# Redesigning a minibinder for an Actinomycetospora GAF and ANTAR domain-containing protein

Target sequence (possibly one domain of the protein): MTVPRDELIAEVVVALTDTLRDDFDVADMLYTLTTACTELLDVDAAGMLLIDDEGRLVPVAATHDGSANLERLQVMIREGPCLDAVKVVKAVSCVDLEQDVGRWPDFVAQARAEGFRAAHAEPVALRGQVVGGLNLFRTRAGPMPAADERIAHFLATAAAIGILHRRAHRDVETVKDQLQQALTSRIVIEQAKGVLAERHEVELEAAFARLRRHARNTHQPLAVAAKAVLDGSLDPG

Starting binder: MSDRVYELIDELLELLAELLEVMPDSREFAEIVIEVFKDIARIFSGGGSDKSAEEILQRHIERVRRLLEQ

A model of the two together, with the target as the first chain:
Amino acid sequence: MTVPRDELIAEVVVALTDTLRDDFDVADMLYTLTTACTELLDVDAAGMLLIDDEGRLVPVAATHDGSANLERLQVMIREGPCLDAVKVVKAVSCVDLEQDVGRWPDFVAQARAEGFRAAHAEPVALRGQVVGGLNLFRTRAGPMPAADERIAHFLATAAAIGILHRRAHRDVETVKDQLQQALTSRIVIEQAKGVLAERHEVELEAAFARLRRHARNTHQPLAVAAKAVLDGSLDPG
Amino acid sequence: MSDRVYELIDELLELLAELLEVMPDSREFAEIVIEVFKDIARIFSGGGSDKSAEEILQRHIERVRRLLEQ
Repeated sequence: MTVPRDELIAEVVVALTDTLRDDFDVADMLYTLTTACTELLDVDAAGMLLIDDEGRLVPVAATHDGSANLERLQVMIREGPCLDAVKVVKAVSCVDLEQDVGRWPDFVAQARAEGFRAAHAEPVALRGQVVGGLNLFRTRAGPMPAADERIAHFLATAAAIGILHRRAHRDVETVKDQLQQALTSRIVIEQAKGVLAERHEVELEAAFARLRRHARNTHQPLAVAAKAVLDGSLDPG
Repeated sequence: MSDRVYELIDELLELLAELLEVMPDSREFAEIVIEVFKDIARIFSGGGSDKSAEEILQRHIERVRRLLEQ
């Protein structure tokens, strides 16, 4: 763990604060919350999906290529724990994916191929209004600690509040706007992590921590800091 | 952390959801949520005792309930 838990939790609160004050778009909050899951919780990968105008789930953030693939698969085949969680508006947990082949045969096959053994899905919802899903994956079987499930629920609820508050109080910000912002931000941030990791010969997690720290210290969105890394004007060292 | 603290967090989040639907001033709502989330974050970071956490959460719950009654 390269970032203290209290510092990371404070960063999540800052991201929500900026979204609620209409200073930053919801995309930076969603990316920050999703990536913080792997550092706050006993999980190895996370992903987030939002619901579009037609009620379909759209992957918008992932911390790992494997979780990104699983997000796309669930949507494509209409099968998986996130789909189930969104349908029933309740968390869906799978403590051992090998025991759930009957529920999600194609999802389980791919999840195991990606190295995952357990999954937990939270609906991103407020008072029954579902706006997305949060997916958490572990490389070993067994339950997620109960405390971590509660933090995951809190993070999903915080995301829902940010999303719905922005829609209620900005007449021009639509589901489509939020999705486009999230997808654009994801691309730029992942590219900047790669550039920093190569430039400074550090792991991707350390590269992201440097980027996140700089964005926090300068009070700017992660995507803005990432763009500055890509255009060469910023080198957080 | 006790089950009681988690129950209070869940109750508070539900009350905030109710407040979102009825509160006309979006800035006031945002500031209330920010204060609540800062305190919840401190509680998750292990700051203080369960008793201290319960007192903080109860104070927020009372404030939000009073606003909902307006």

Nothing was tested at the bench: all structures and effects on binding are model predictions.

## 1. Positions 17 and 18

Changing the binder's A to M at position 17 and E to Q at position 18 was predicted to weaken binding. In the first helix, M17 kept alanine's contacts with target L126 and R127 and also reached T157. Q18 still lay against R127 but could not form a salt bridge, a loss that may have outweighed the added packing.

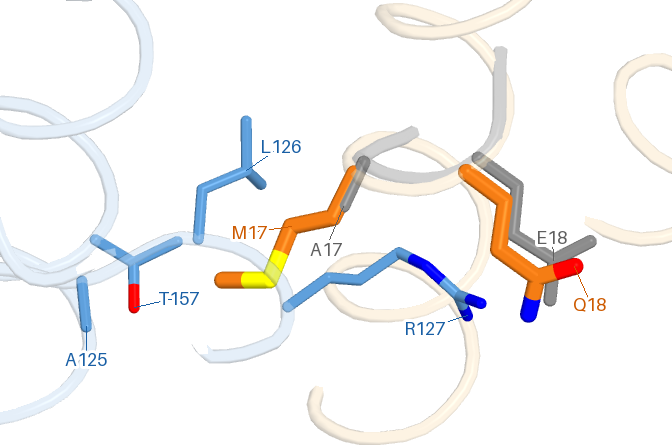
A to M at position 17 and E to Q at position 18 near target L126, R127 and T157, with old side chains gray, new ones orange and target residues blue. Here and below, any dashes link polar atoms that lie close in one sampled model; the description keeps to bonds found in a majority of the models.

## 2. Positions 14 and 29

The calculation disfavored E to L at position 14 with F to L at position 29. L14 traded a salt bridge to target R127 for packing and a backbone hydrogen bond. In the second helix, the smaller L29 lost the ring's contacts with target I161 and H165. The binder also shifted, and either loss could have mattered.

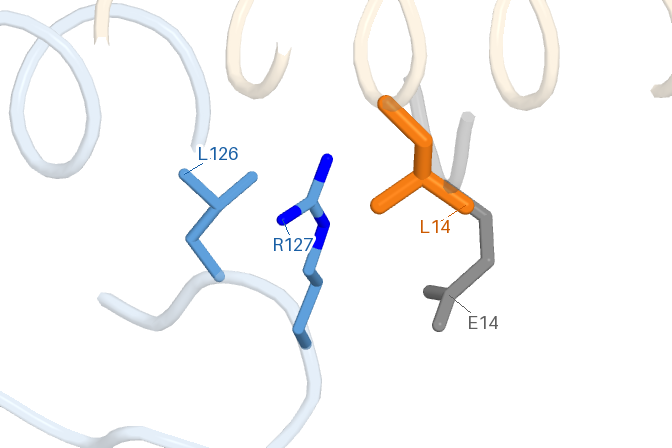
E to L at position 14, beside target L126 and R127.

## 3. Positions 21 and 40

For E to Y at position 21 and I to F at position 40, the predicted effect was negative. Y21 hydrogen-bonded to target Q129 in place of the salt bridge to R127, while F40 met target F154 as isoleucine had. Binder K38 lost touch with target V13. Both the missing charge and the added bulk were plausible causes.

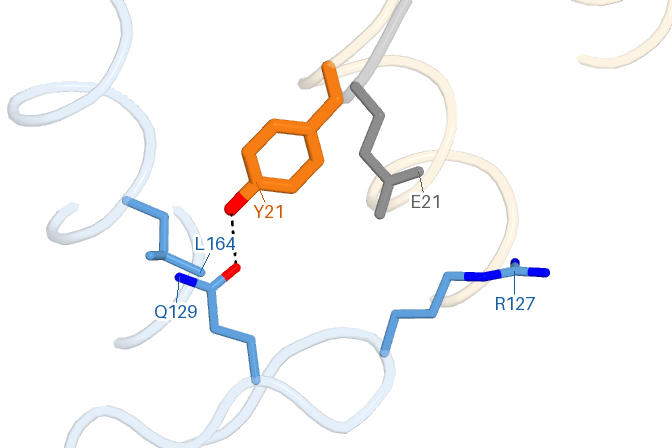
E to Y at position 21, with target R127, Q129 and L164.

## 4. Positions 17 and 44

A to L at position 17 plus F to V at position 44 was predicted to destabilize the complex. L17 found no new partners, and the short V44 touched target F154 but no longer I151. The binder moved, and its E18 and E21 lost their salt bridges to target R127. Crowding at 17 or poorer filling at 44 might have driven the movement.

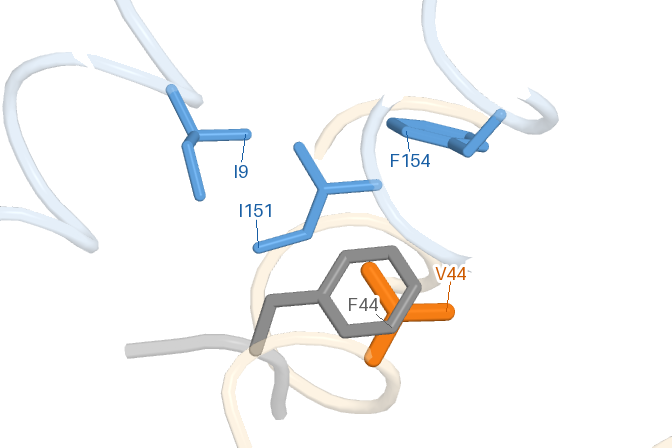
F to V at position 44, near target I9, I151 and F154.

## 5. Positions 17 and 31

A variant with A to V at position 17 and E to L at position 31 was predicted to bind more weakly. V17 kept the same target neighbors, L126 and R127, but binder E14 lost its salt bridge to R127. Position 31 made no lasting contact before or after. Larger residues at 17 had repeatedly accompanied setbacks, suggesting limited room, though none was tested alone.

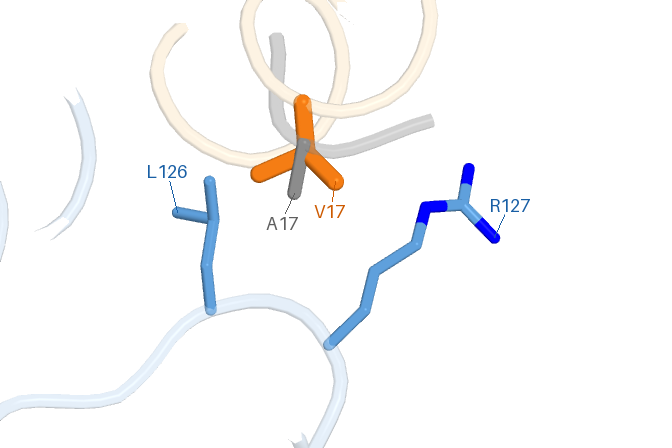
A to V at position 17, against target L126 and R127.

## 6. Positions 24 and 40

P to S at position 24 and I to M at position 40 were together predicted to be harmless, though no improvement. Loop position 24 only grazed the target around H169 in either form. Methionine preserved the hydrophobic contact with target F154, which probably explained the tolerance. The parent sequence was kept.

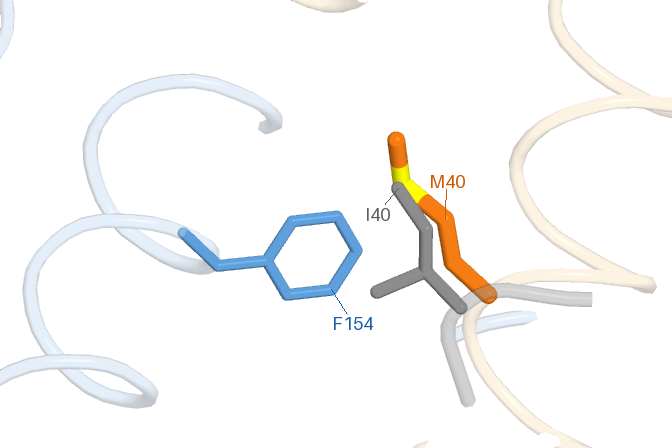
I to M at position 40, beside target F154.

## 7. Positions 26 and 45

S to N at position 26 with S to G at position 45 left predicted binding about the same. N26 gave up serine's backbone hydrogen bond to target H165 and its packing against H165 and H169. G45 merely brushed target D6, where serine had rested. Neither serine seemed essential, but the parent sequence stayed.

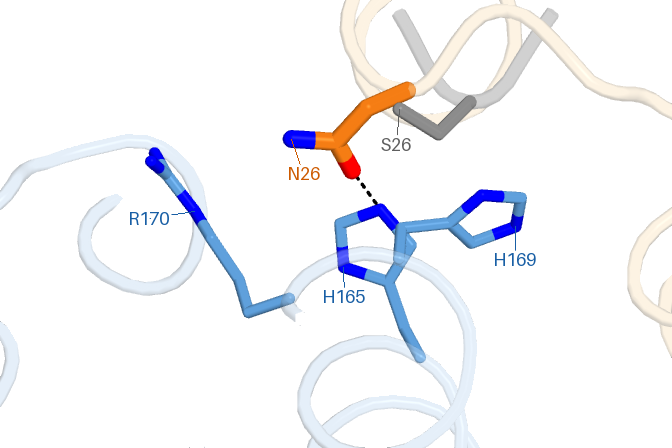
S to N at position 26, near target H165, H169 and R170.

## 8. Positions 18 and 26

The predicted effect of E to D at position 18 and S to P at position 26 was neutral. D18 kept the salt bridge to target R127, although binder E21 lost its own. P26 touched target H169 but lost H165. Comparison with the earlier glutamine hinted that charge mattered more than length at 18. Neither change was adopted.

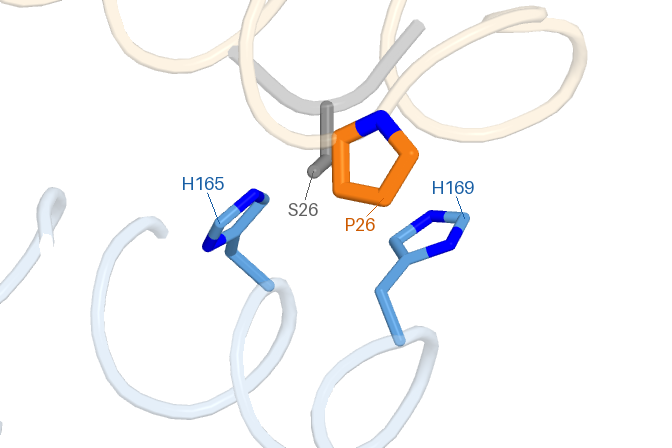
S to P at position 26, with target H165 and H169.

## 9. Positions 20 and 21

L to H at position 20 combined with E to R at position 21 was predicted to be harmful. Binder H20 still contacted target L164 and H165, but with a more polar side chain. Binder R21 put a positive charge close to target R127, so attraction probably became repulsion.

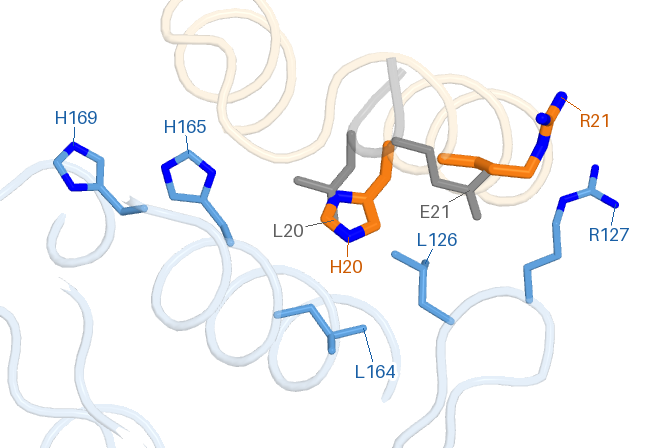
L to H at position 20 and E to R at position 21, near target R127, L164 and H165.

## 10. Positions 20 and 41

With L to I at position 20 and A to Y at position 41, the binder was predicted to bind more weakly. I20 added contacts with target I161 and H169. Where alanine had touched only target I9, Y41 also reached R5, D6 and I151. However, the binder shifted, and E18 and E21 lost their salt bridges to target R127. The bulky ring may have displaced it.

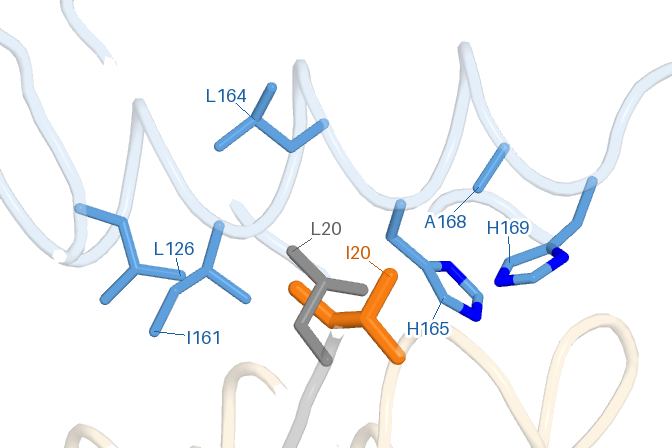
L to I at position 20, among target I161, L164, H165 and H169.

## 11. Positions 21 and 31

E to D at position 21 and E to W at position 31 made little predicted difference. D21 preserved the salt bridge to target R127, and W31, like the glutamate, found no stable target partner. This fitted a preference for an acid at 21. The parent sequence was retained.

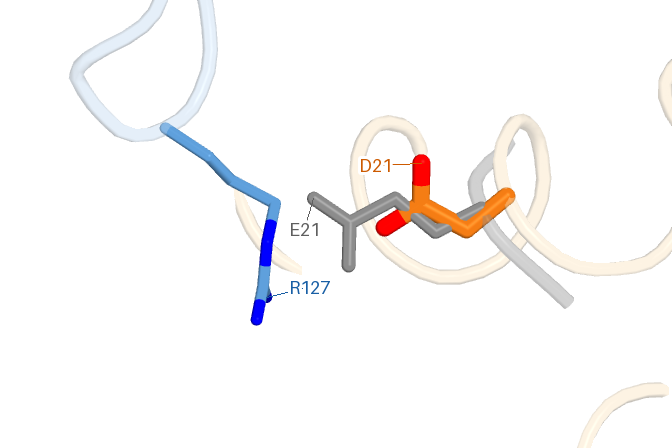
E to D at position 21, facing target R127.

## 12. Positions 38 and 44

K to F at position 38 with F to G at position 44 was strongly disfavored by the calculation. F38 kept lysine's contact with target V13, but G44 lost both I151 and F154. Binder L13 also came away from F154. Uncovering this hydrophobic patch was the likeliest cause, and glycine may have loosened the helix too.

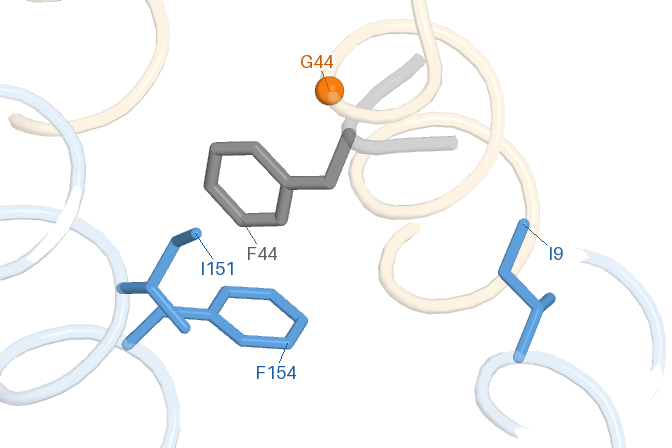
F to G at position 44, with target I9, I151 and F154.

## 13. Positions 3 and 26

D to E at position 3 and S to H at position 26 were predicted to stabilize the complex. E3 kept the salt bridge to target R150, and H26 kept the backbone hydrogen bond to H165 and the packing against H165 and H169. Unchanged partners left the gain unexplained, though a longer acid or broader ring might have fitted better. This variant became the parent sequence.

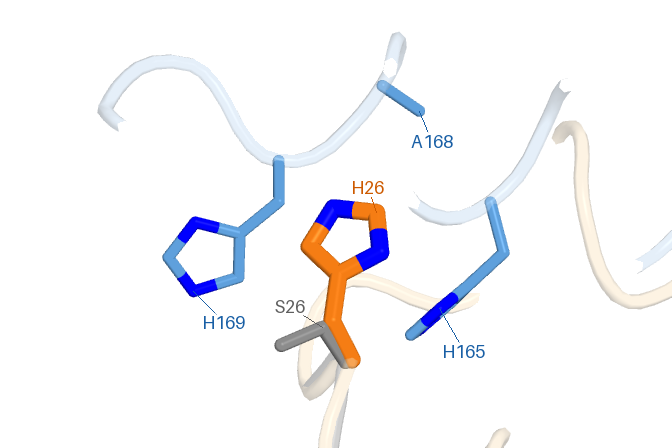
S to H at position 26, near target H165, A168 and H169.

## 14. Positions 14 and 44

E to D at position 14 with F to Y at position 44 was predicted to bind about as well as the new parent sequence. The shorter D14 lost its salt bridge and hardly reached target R127. Y44 lost contact with target R150 but still covered I151 and F154, as valine and glycine had not. Neither change was carried forward.

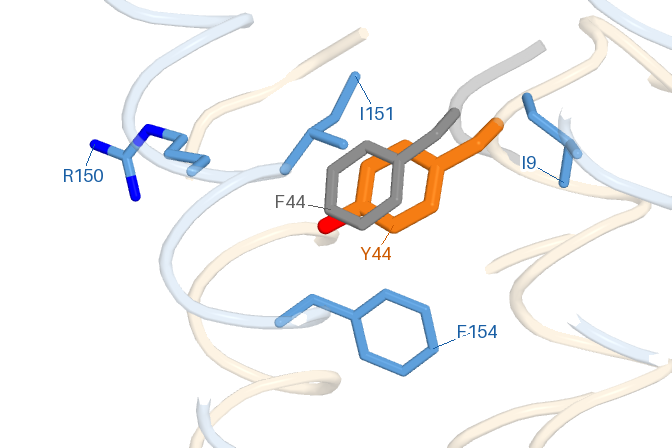
F to Y at position 44, beside target R150, I151 and F154.

## 15. Positions 13 and 45

The variant with L to Y at position 13 and S to G at position 45 was predicted to bind more tightly. Y13 kept leucine's contacts with target F154 and T157 and extended to H153. G45 only skimmed target I9, which serine had contacted in this parent sequence, while binder A41 regained contact with I9. The broader ring was the likelier contributor, but was never tested alone. Both changes were kept.

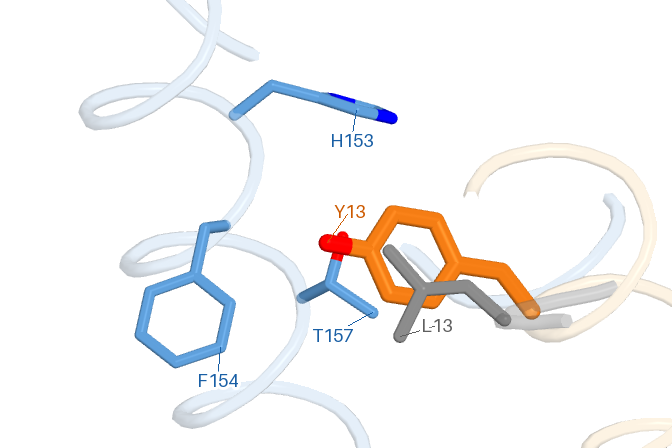
L to Y at position 13, against target H153, F154 and T157.

## What the predictions favor

The best design carried E3, Y13, H26 and G45. It was predicted to bind far more tightly than the starting binder, with a confidently modelled interface.

Final binder: MSERVYELIDELYELLAELLEVMPDHREFAEIVIEVFKDIARIFGGGGSDKSAEEILQRHIERVRRLLEQ

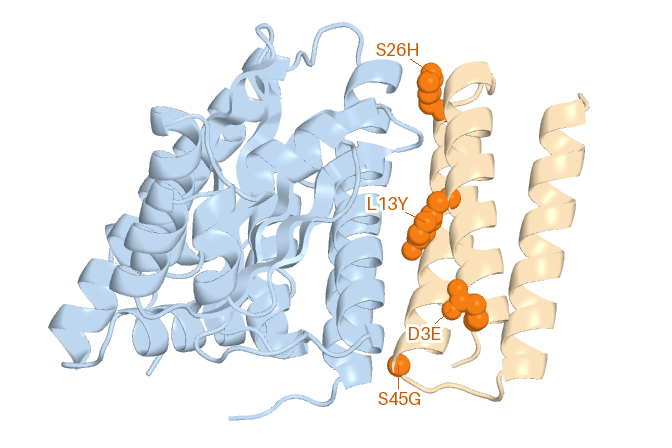
The final complex, with the target pale blue, the binder pale orange and side chains that differ from the start as orange spheres.

The predictions favor large hydrophobic side chains around target F154: binder Y13, F37, I40 and an aromatic ring at 44 that also covers I151. Binder L20 and F29 continue the packing toward target H165, beside H26, while A30, V33 and I34 cover target L20.

Near target R127, they favor acids at binder positions 14, 18 and 21, although individual salt bridges were sometimes dispensable and E21 finally hydrogen-bonded to target Q129 instead. In the final model, binder D10 paired with target R150, and binder E31 with target R21.

Since every change came in a pair, the cautions are inferences: avoid a positive charge near target R127, small residues at binder position 44, and extra bulk at 17 or 41.